Target, a MazZ domain-containing dATP/dGTP diphosphohydrolase (possibly a single domain of it): MNIQCKSLRQLVEAQREFSVKAFGTHNITSGVHAHLLEEIKEVRLDPQDLTEWADCFILALDGAHRTGKPLAFIATRINELIKKPTVGMLEINSLNTFEDIVIKCGEDSIGYCETWCYFAALLVRVMERETTFYIPELYAAVEKKQAANMARDWGDHSEQDPSKPINHKRTPEEELRKQQEESLDRVED

Starting design, a 65-residue minibinder: MSKLFDSLFDRIKKENPELTDSQIVLITLFLIFMGLEDVDRVTASAKKQFAKGDGDVSPVLKEFQ

Co-folded model of the target and the binder:
């Protein structure tokens, strides 16, 4: 498969641009951490949906840039971690292990750029282990998702709590599907 | 969790009761990702960086490359 994709550096830059537009210029990572924990559950529900892996990767990039390190450093560090996996890294090979690591990272560590670079690199490792997806596919999906996020209405930024997950608006199709599911669940004698 | 991760985490926690679980996770991941075996030296170096509070682990990376 010969998939064209942006470089990691370009994806990090795009993530910073989106985050500033959507949430303003703050450096709080606790909301991103909470959102990543929720998104891991979505991957578990459908691990063959590349867009769920892309959402997790986007959150790792979002956490990383908020720590204030140069964007080029972030891209270089994640690439280093992916390029030469140690024997120890290869033992971190399941979504459950990744989730446990994210849970164990508390407020002390989510302020460090290295933590978020680890989350990005581990997500790639787990995805490659549990699926047939590979890095160019992931990066293409991230780019597409970032473009869609830039186009969406995220609501009034002044009312968002940066320490909490941000919910997107439901599409009409999502709302219709939920209504249909509720109708099917009703049984009358 | 991996056996290696759990072994390193438990050892560091036992030997360094003043560190938070989050700090121990970061040290454990650094040991794993860099393939380092000298747990005591890496932990001591990381503690110095934690005391600075700036989130820069570059000095630890250079020390152990």
């Amino acid at each position: 498969m010969n998939i064209q994709c942006k470089s990691l550096r370009q994806l990090v830059e795009a993530q910073r641009e989106f985050s500033v537009k959507a949430f303003g210029t703050h450096n709080i990572t606790s909301g991103v951490h909470a959102h990543l924990l929720e998104e891991i559950k979505e991957v578990r529900l459908d691990p063959q949906d590349l867009t769920e892996w892309a959402d997790c990767f986007i959150l790792a990039l979002d956490g990383a840039h908020r720590t204030g390190k140069p964007l080029a450093f972030i891209a270089t560090r994640i690439n280093e971690l992916i390029k030469k996996p140690t024997v120890g890294m290869l033992e971190i090979n399941s979504l459950n292990t990744f989730e446990d690591i994210v849970i164990k990272c508390g407020e002390d560590s989510i302020g460090y750029c290295e933590t978020w670079c680890y989350f990005a690199a581990l997500l790639v490792r787990v995805m490659e282990r549990e699926t047939t997806f590979y890095i160019p596919e992931l990066y293409a999906a991230v780019e597409k998702k970032q473009a869609a996020n830039m186009a969406r209405d995220w609501g009034d930024h002044s009312e968002q709590d940066p320490s909490k997950p941000i919910n997107h608006k439901r599409t009409p199709e999502e709302e219709l599907r939920k209504q249909q599911e509720e109708s099917l669940d009703r049984v009358e004698d | 969790m991996s056996k290696l991760f759990d072994s390193l985490f438990d050892r560091i926690k036992k030997e360094n009761p003043e560190l938070t679980d989050s700090q121990i996770v970061l040290i454990t991941l650094f040991l794993i990702f860099m393939g380092l075996e000298d747990v005591d030296r890496v932990t001591a170096s990381a503690k110095k960086q934690f005391a600075k509070g700036d989130g820069d682990v570059s000095p630890v990376l250079k020390e152990f490359q």

The site was mostly helical. Target residues Leu81, Met89, Ile92, Ile101, Tyr118 and Leu122 offered a hydrophobic surface, accompanied by Tyr112 and by charged residues including Lys69, Arg77, Glu91, Lys104 and Glu114. The binder met it mainly with its second helix.

All structures and binding changes here are computational predictions, not experimental observations. Each variant was built on, and compared with, the best design so far, called the reference.

## Variant 1: Leu61 to Lys

Binder Leu61, in the fourth helix, lay against target Arg77. The swap to Lys appeared to impair predicted binding severely, and no reliable binding pose emerged. Placing a positive charge beside an arginine may have been the cause.

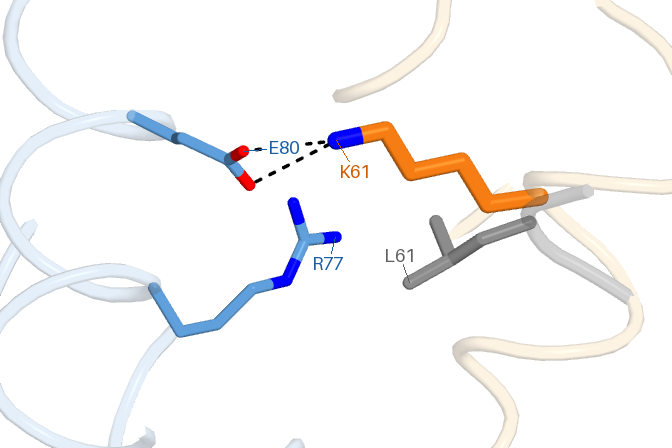
Leu61 to Lys near target Arg77 and Glu80, with the old side chain gray, the new one orange and target residues blue. The close-ups each come from a single predicted structure, whose polar contacts are dashed; only those that persist from model to model count as bonds in the text.

## Variant 2: Leu26 to Phe, Asp56 to Glu

Binder Leu26, in the second helix, touched target Tyr112, Glu114 and Tyr118, while loop residue Asp56 grazed target Lys69. Relative to the reference, the pair made a poorer predicted binder. Glu56 formed a salt bridge with Lys69, but Phe26 lost Tyr112. The rigid ring may have fitted less well than leucine, though neither swap was tested alone.

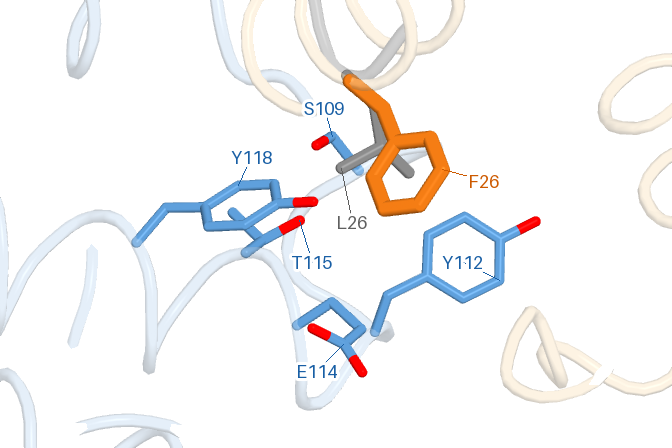
Leu26 to Phe among target Tyr112, Glu114, Thr115 and Tyr118.

## Variant 3: Met34 to Tyr

Binder Met34, in the second helix, only brushed target Arg77 and Thr86. With Tyr, predicted affinity was higher, and this variant became the reference. Tyr34 hydrogen-bonded to Arg77 and rested against it and Leu81. A ring tipped with a hydroxyl probably suited this partly greasy, partly charged patch. Binder Asp54 also gained a salt bridge with target Lys69.

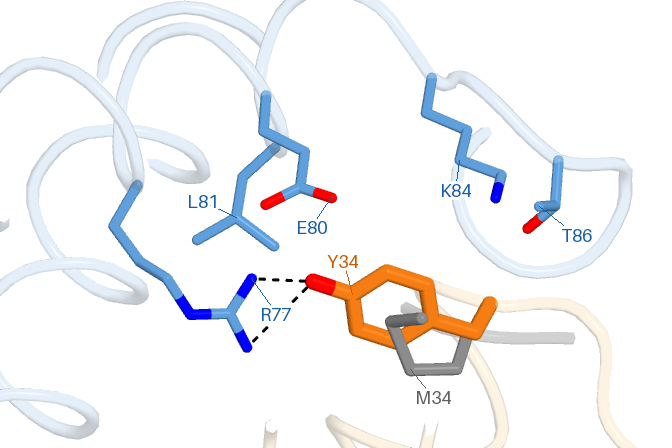
Met34 to Tyr beside target Arg77, Leu81, Lys84 and Thr86.

## Variant 4: Asp56 to Lys

Binder Asp56 sat close to the like charge of target Glu114. In this binder, Lys sharply reduced predicted binding and left no dependable pose. Reversing the charge could have relieved one repulsion, but target Lys69 was also nearby and may have created another.

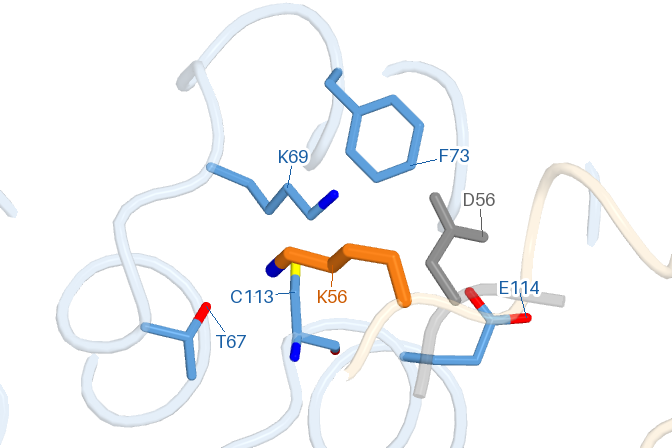
Asp56 to Lys, laid onto the earlier design's pose, near target Lys69, Phe73 and Glu114.

## Variant 5: Asp21 to Asn

Binder Asp21, early in the second helix, made only glancing contact with target Lys104. Asn appeared to improve predicted binding greatly and was carried forward. Asn21 itself just skimmed Lys104 and Asp108, so removing a negative charge near target Asp108 was a plausible explanation. Its neighbours also changed partners: binder Gln23 gained a hydrogen bond and packing with target Tyr112, while Ser22 gave up contacts with target Lys104, Cys105 and Gly106.

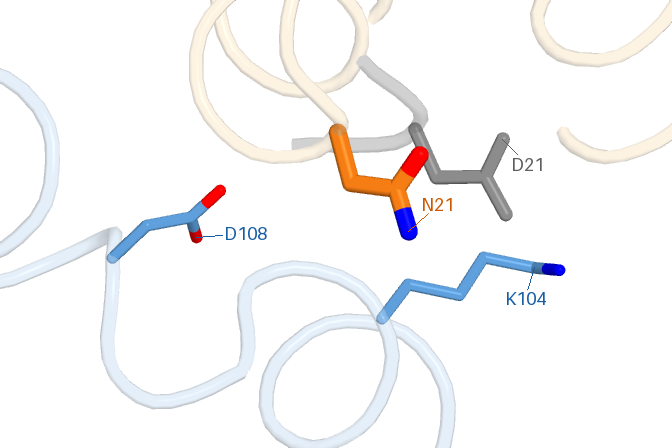
Asp21 to Asn near target Lys104 and Asp108.

## Variant 6: Met1 to Arg, Leu29 to Tyr

Binder Met1 rested on target Asp100, and Leu29, in the middle of the second helix, on target Ile101 and Tyr118. Together the swaps made a far poorer predicted binder than the reference, with no trustworthy pose. Tyrosine may have crowded the hydrophobic contact, but this pair could not separate its effect from that of Arg1.

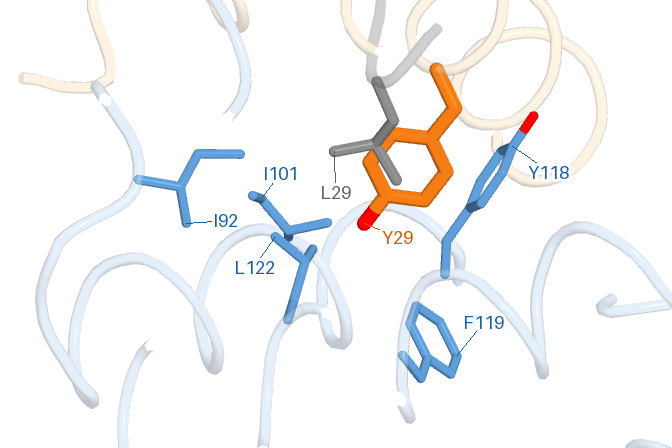
Leu29 to Tyr among target Ile92, Ile101, Tyr118 and Leu122.

## Variant 7: Leu29 to Glu

Binder Leu29, still against target Ile101 and Tyr118, was swapped for an acid. Predicted affinity was much lower, and the model could not place the binder with confidence. Burying a carboxylate among nonpolar side chains would cost it its water with little in return, which likely explained the loss.

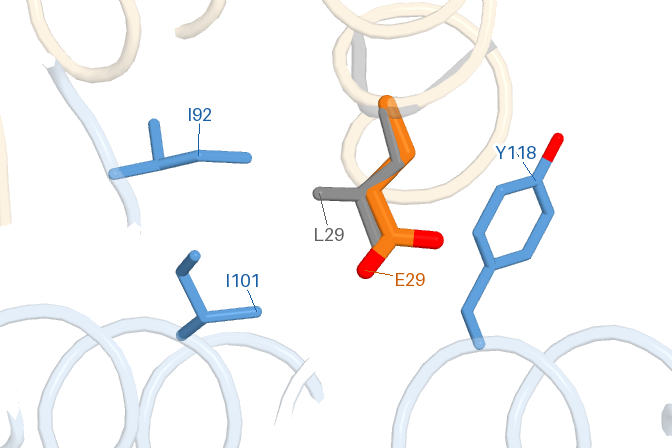
Leu29 to Glu, laid onto the earlier design's pose, near target Ile92, Ile101 and Tyr118.

## Variant 8: Ile32 to Val, Phe50 to Pro

Binder Ile32 touched target Gly88 and Ile92, and its backbone hydrogen-bonded to Thr86. Phe50, in the third helix, leaned on target Tyr112. These swaps strongly reduced predicted binding. The shorter Val32 kept Thr86 and Gly88 but no longer reached Ile92, Pro50 made no lasting contact, and binder Gln23 lost its hydrogen bond to Tyr112. Lost packing, a helix disturbed by proline, or both could have been responsible.

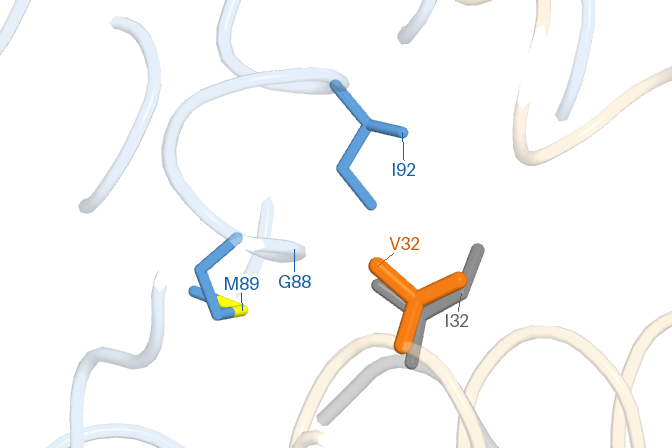
Ile32 to Val beside target Gly88, Met89 and Ile92.

## Variant 9: Phe50 to Ile, Val57 to Phe

Binder Phe50 lay on target Tyr112, whereas loop residue Val57 had no persistent target contact. The pair appeared to improve predicted binding and joined the reference. Ile50 only grazed Tyr112 and Phe57 found no stable partner, so their own contacts did not explain the gain. The effect may have been indirect, since binder Tyr34 packed against target Leu81 in this model and Ser58 gained a hydrogen bond to target Arg77.

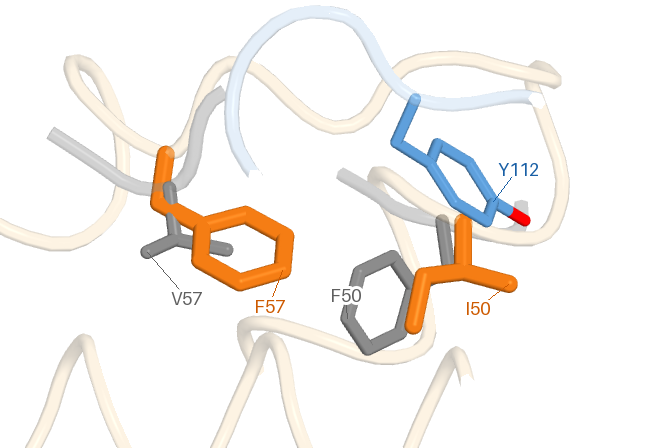
Phe50 to Ile and Val57 to Phe, with target Tyr112.

## Variant 10: Phe5 to Tyr, Phe30 to Leu

Binder Phe5, in the first helix, contacted target Ile101 and Lys104, and Phe30, in the second, brushed target Tyr118. The result was a predicted binder roughly equivalent to the reference, and the swaps were not kept. Tyr5 held the same partners. Leu30 settled onto Tyr118 while binder Leu26 lost it, so gains and losses may have cancelled.

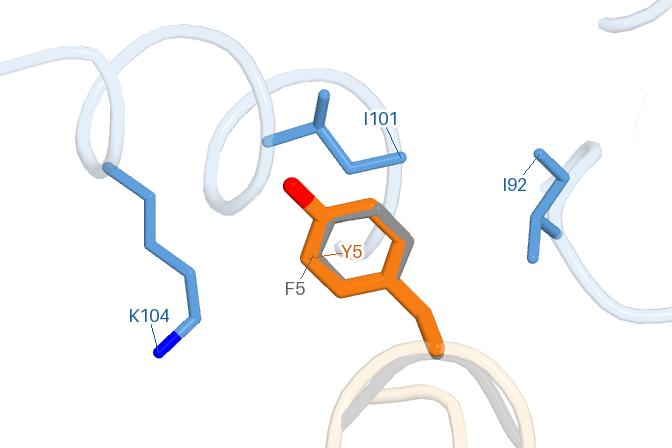
Phe5 to Tyr near target Ile92, Ile101 and Lys104.

## Variant 11: Ser22 to Asn

Binder Ser22, near the start of the second helix, was in light contact with target Cys105. Predicted affinity with Asn was similar, and the reference stood. Asn22 reached target Ile110, suggesting that this spot accepted either small polar residue.

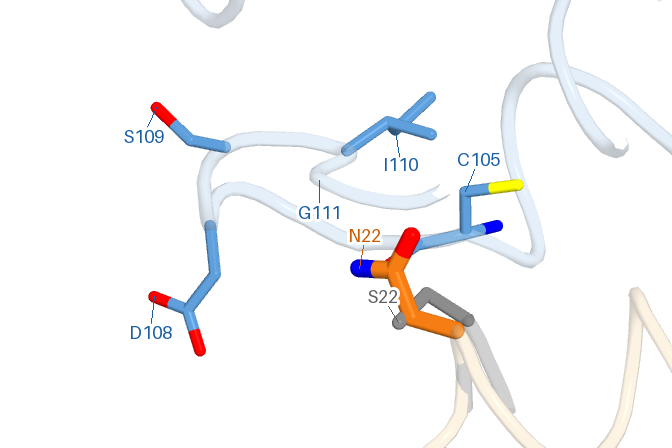
Ser22 to Asn near target Cys105, Asp108 and Ile110.

## Variant 12: Asp54 to Arg

Binder loop residue Asp54 formed a salt bridge with target Lys69 but also lay near target Glu114. In this binder, Arg did not appreciably alter predicted binding and was not retained. Arg54 merely grazed target Tyr112. The swap removed an attraction and a repulsion, which perhaps offset each other.

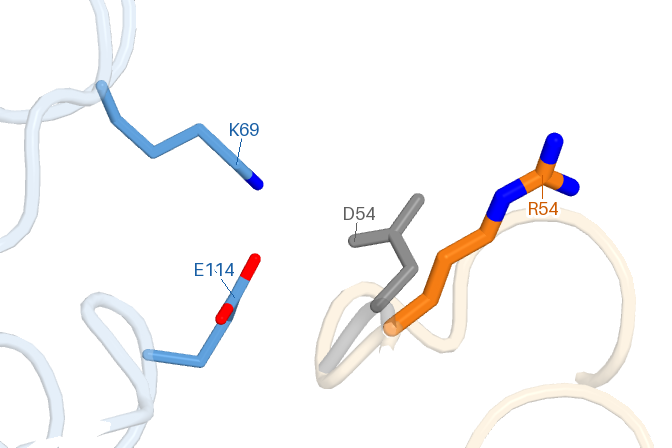
Asp54 to Arg near target Lys69 and Glu114.

## Variant 13: Gln23 to His, Tyr34 to Leu

Binder Gln23 hydrogen-bonded to and rested on target Tyr112, while Tyr34 now lay against target Leu81 and Lys84. The pair appeared to impair predicted binding heavily. His23 preserved both interactions, but Leu34 lost its partners and only skimmed Thr86. That suggested the missing ring mattered, consistent with the earlier advantage of Tyr over Met, although a contribution from His23 could not be excluded.

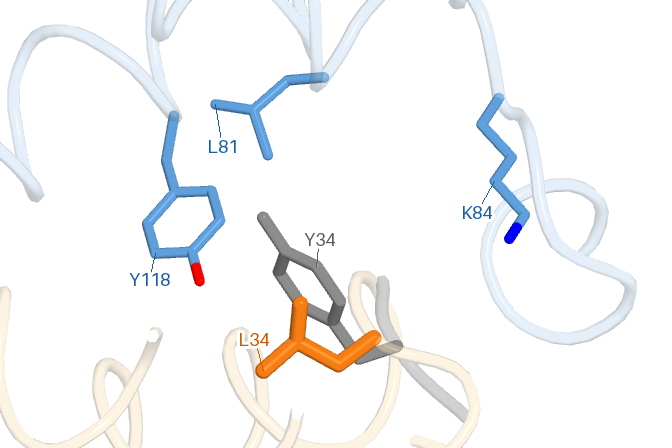
Tyr34 to Leu near target Leu81, Lys84 and Tyr118.

## Variant 14: Leu29 to Tyr

Binder Leu29, on target Ile101 and Tyr118, was this time changed to Tyr alone. Relative to the reference, this made a much poorer predicted binder, without a credible pose. Tyr29 could therefore have accounted for the loss in variant 6 by itself, probably by being too bulky or too polar for the space.

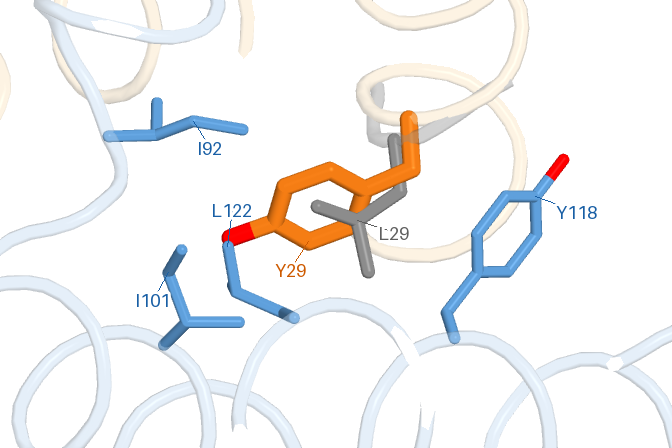
Leu29 to Tyr, laid onto the earlier design's pose, among target Ile92, Ile101, Tyr118 and Leu122.

## Variant 15: Leu29 to Lys

A positive charge replaced binder Leu29 at its contact with target Ile101 and Tyr118. Predicted affinity was far lower, and the pose was again uncertain. Since both charges and a polar ring had fared badly, the position seemed to need a nonpolar side chain of about leucine's size.

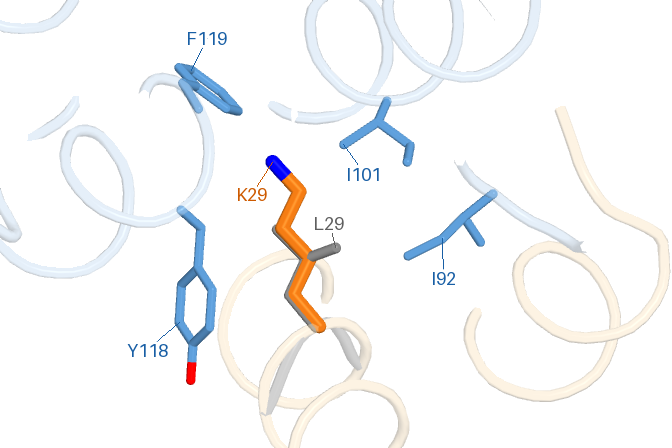
Leu29 to Lys, laid onto the earlier design's pose, near target Ile92, Ile101 and Tyr118.

## Final design

The best design was variant 9: MSKLFDSLFDRIKKENPELTNSQIVLITLFLIFYGLEDVDRVTASAKKQIAKGDGDFSPVLKEFQ

It carried Asp21 to Asn, Met34 to Tyr, Phe50 to Ile and Val57 to Phe. It was predicted to bind far better than the start, with a confidently modelled interface.

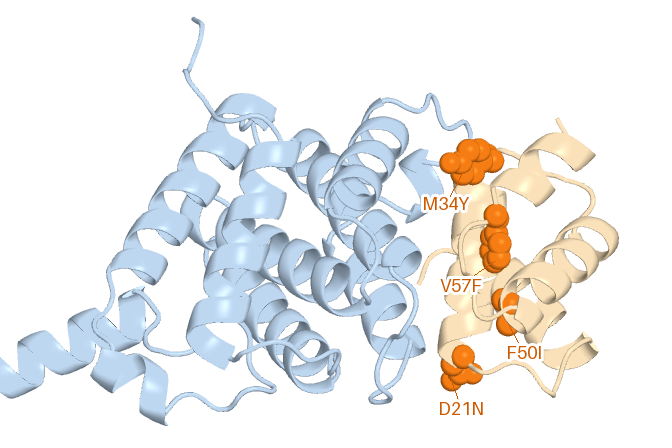
The final complex, with the target pale blue, the binder pale orange and the side chains changed from the start as orange spheres.

## What this target wants

The predictions favored a hydrophobic face on the binder's second helix. Leu29 against target Ile101 and Tyr118 had the clearest support. Leu26 on target Tyr112 and Tyr118, and Ile32 on target Ile92, looked worth keeping, though each was changed only in a pair. Phe33, never varied, covered target Leu81, Met89, Tyr118 and Leu122.

Around that face, the predictions favored Tyr at binder position 34, beside target Leu81 and Lys84, and neutral Asn over Asp at 21. Gln23 supplied a hydrogen bond to target Tyr112. Ile50 and Phe57 were favored together, for unclear reasons, and positions 5, 22, 30 and 54 tolerated the swaps tried.

The predictions argued against charge or tyrosine at binder position 29, and against lysine at 56 or 61, near target Lys69 and Arg77. With less certainty, they also argued against proline at 50 and smaller side chains at 32 or 34.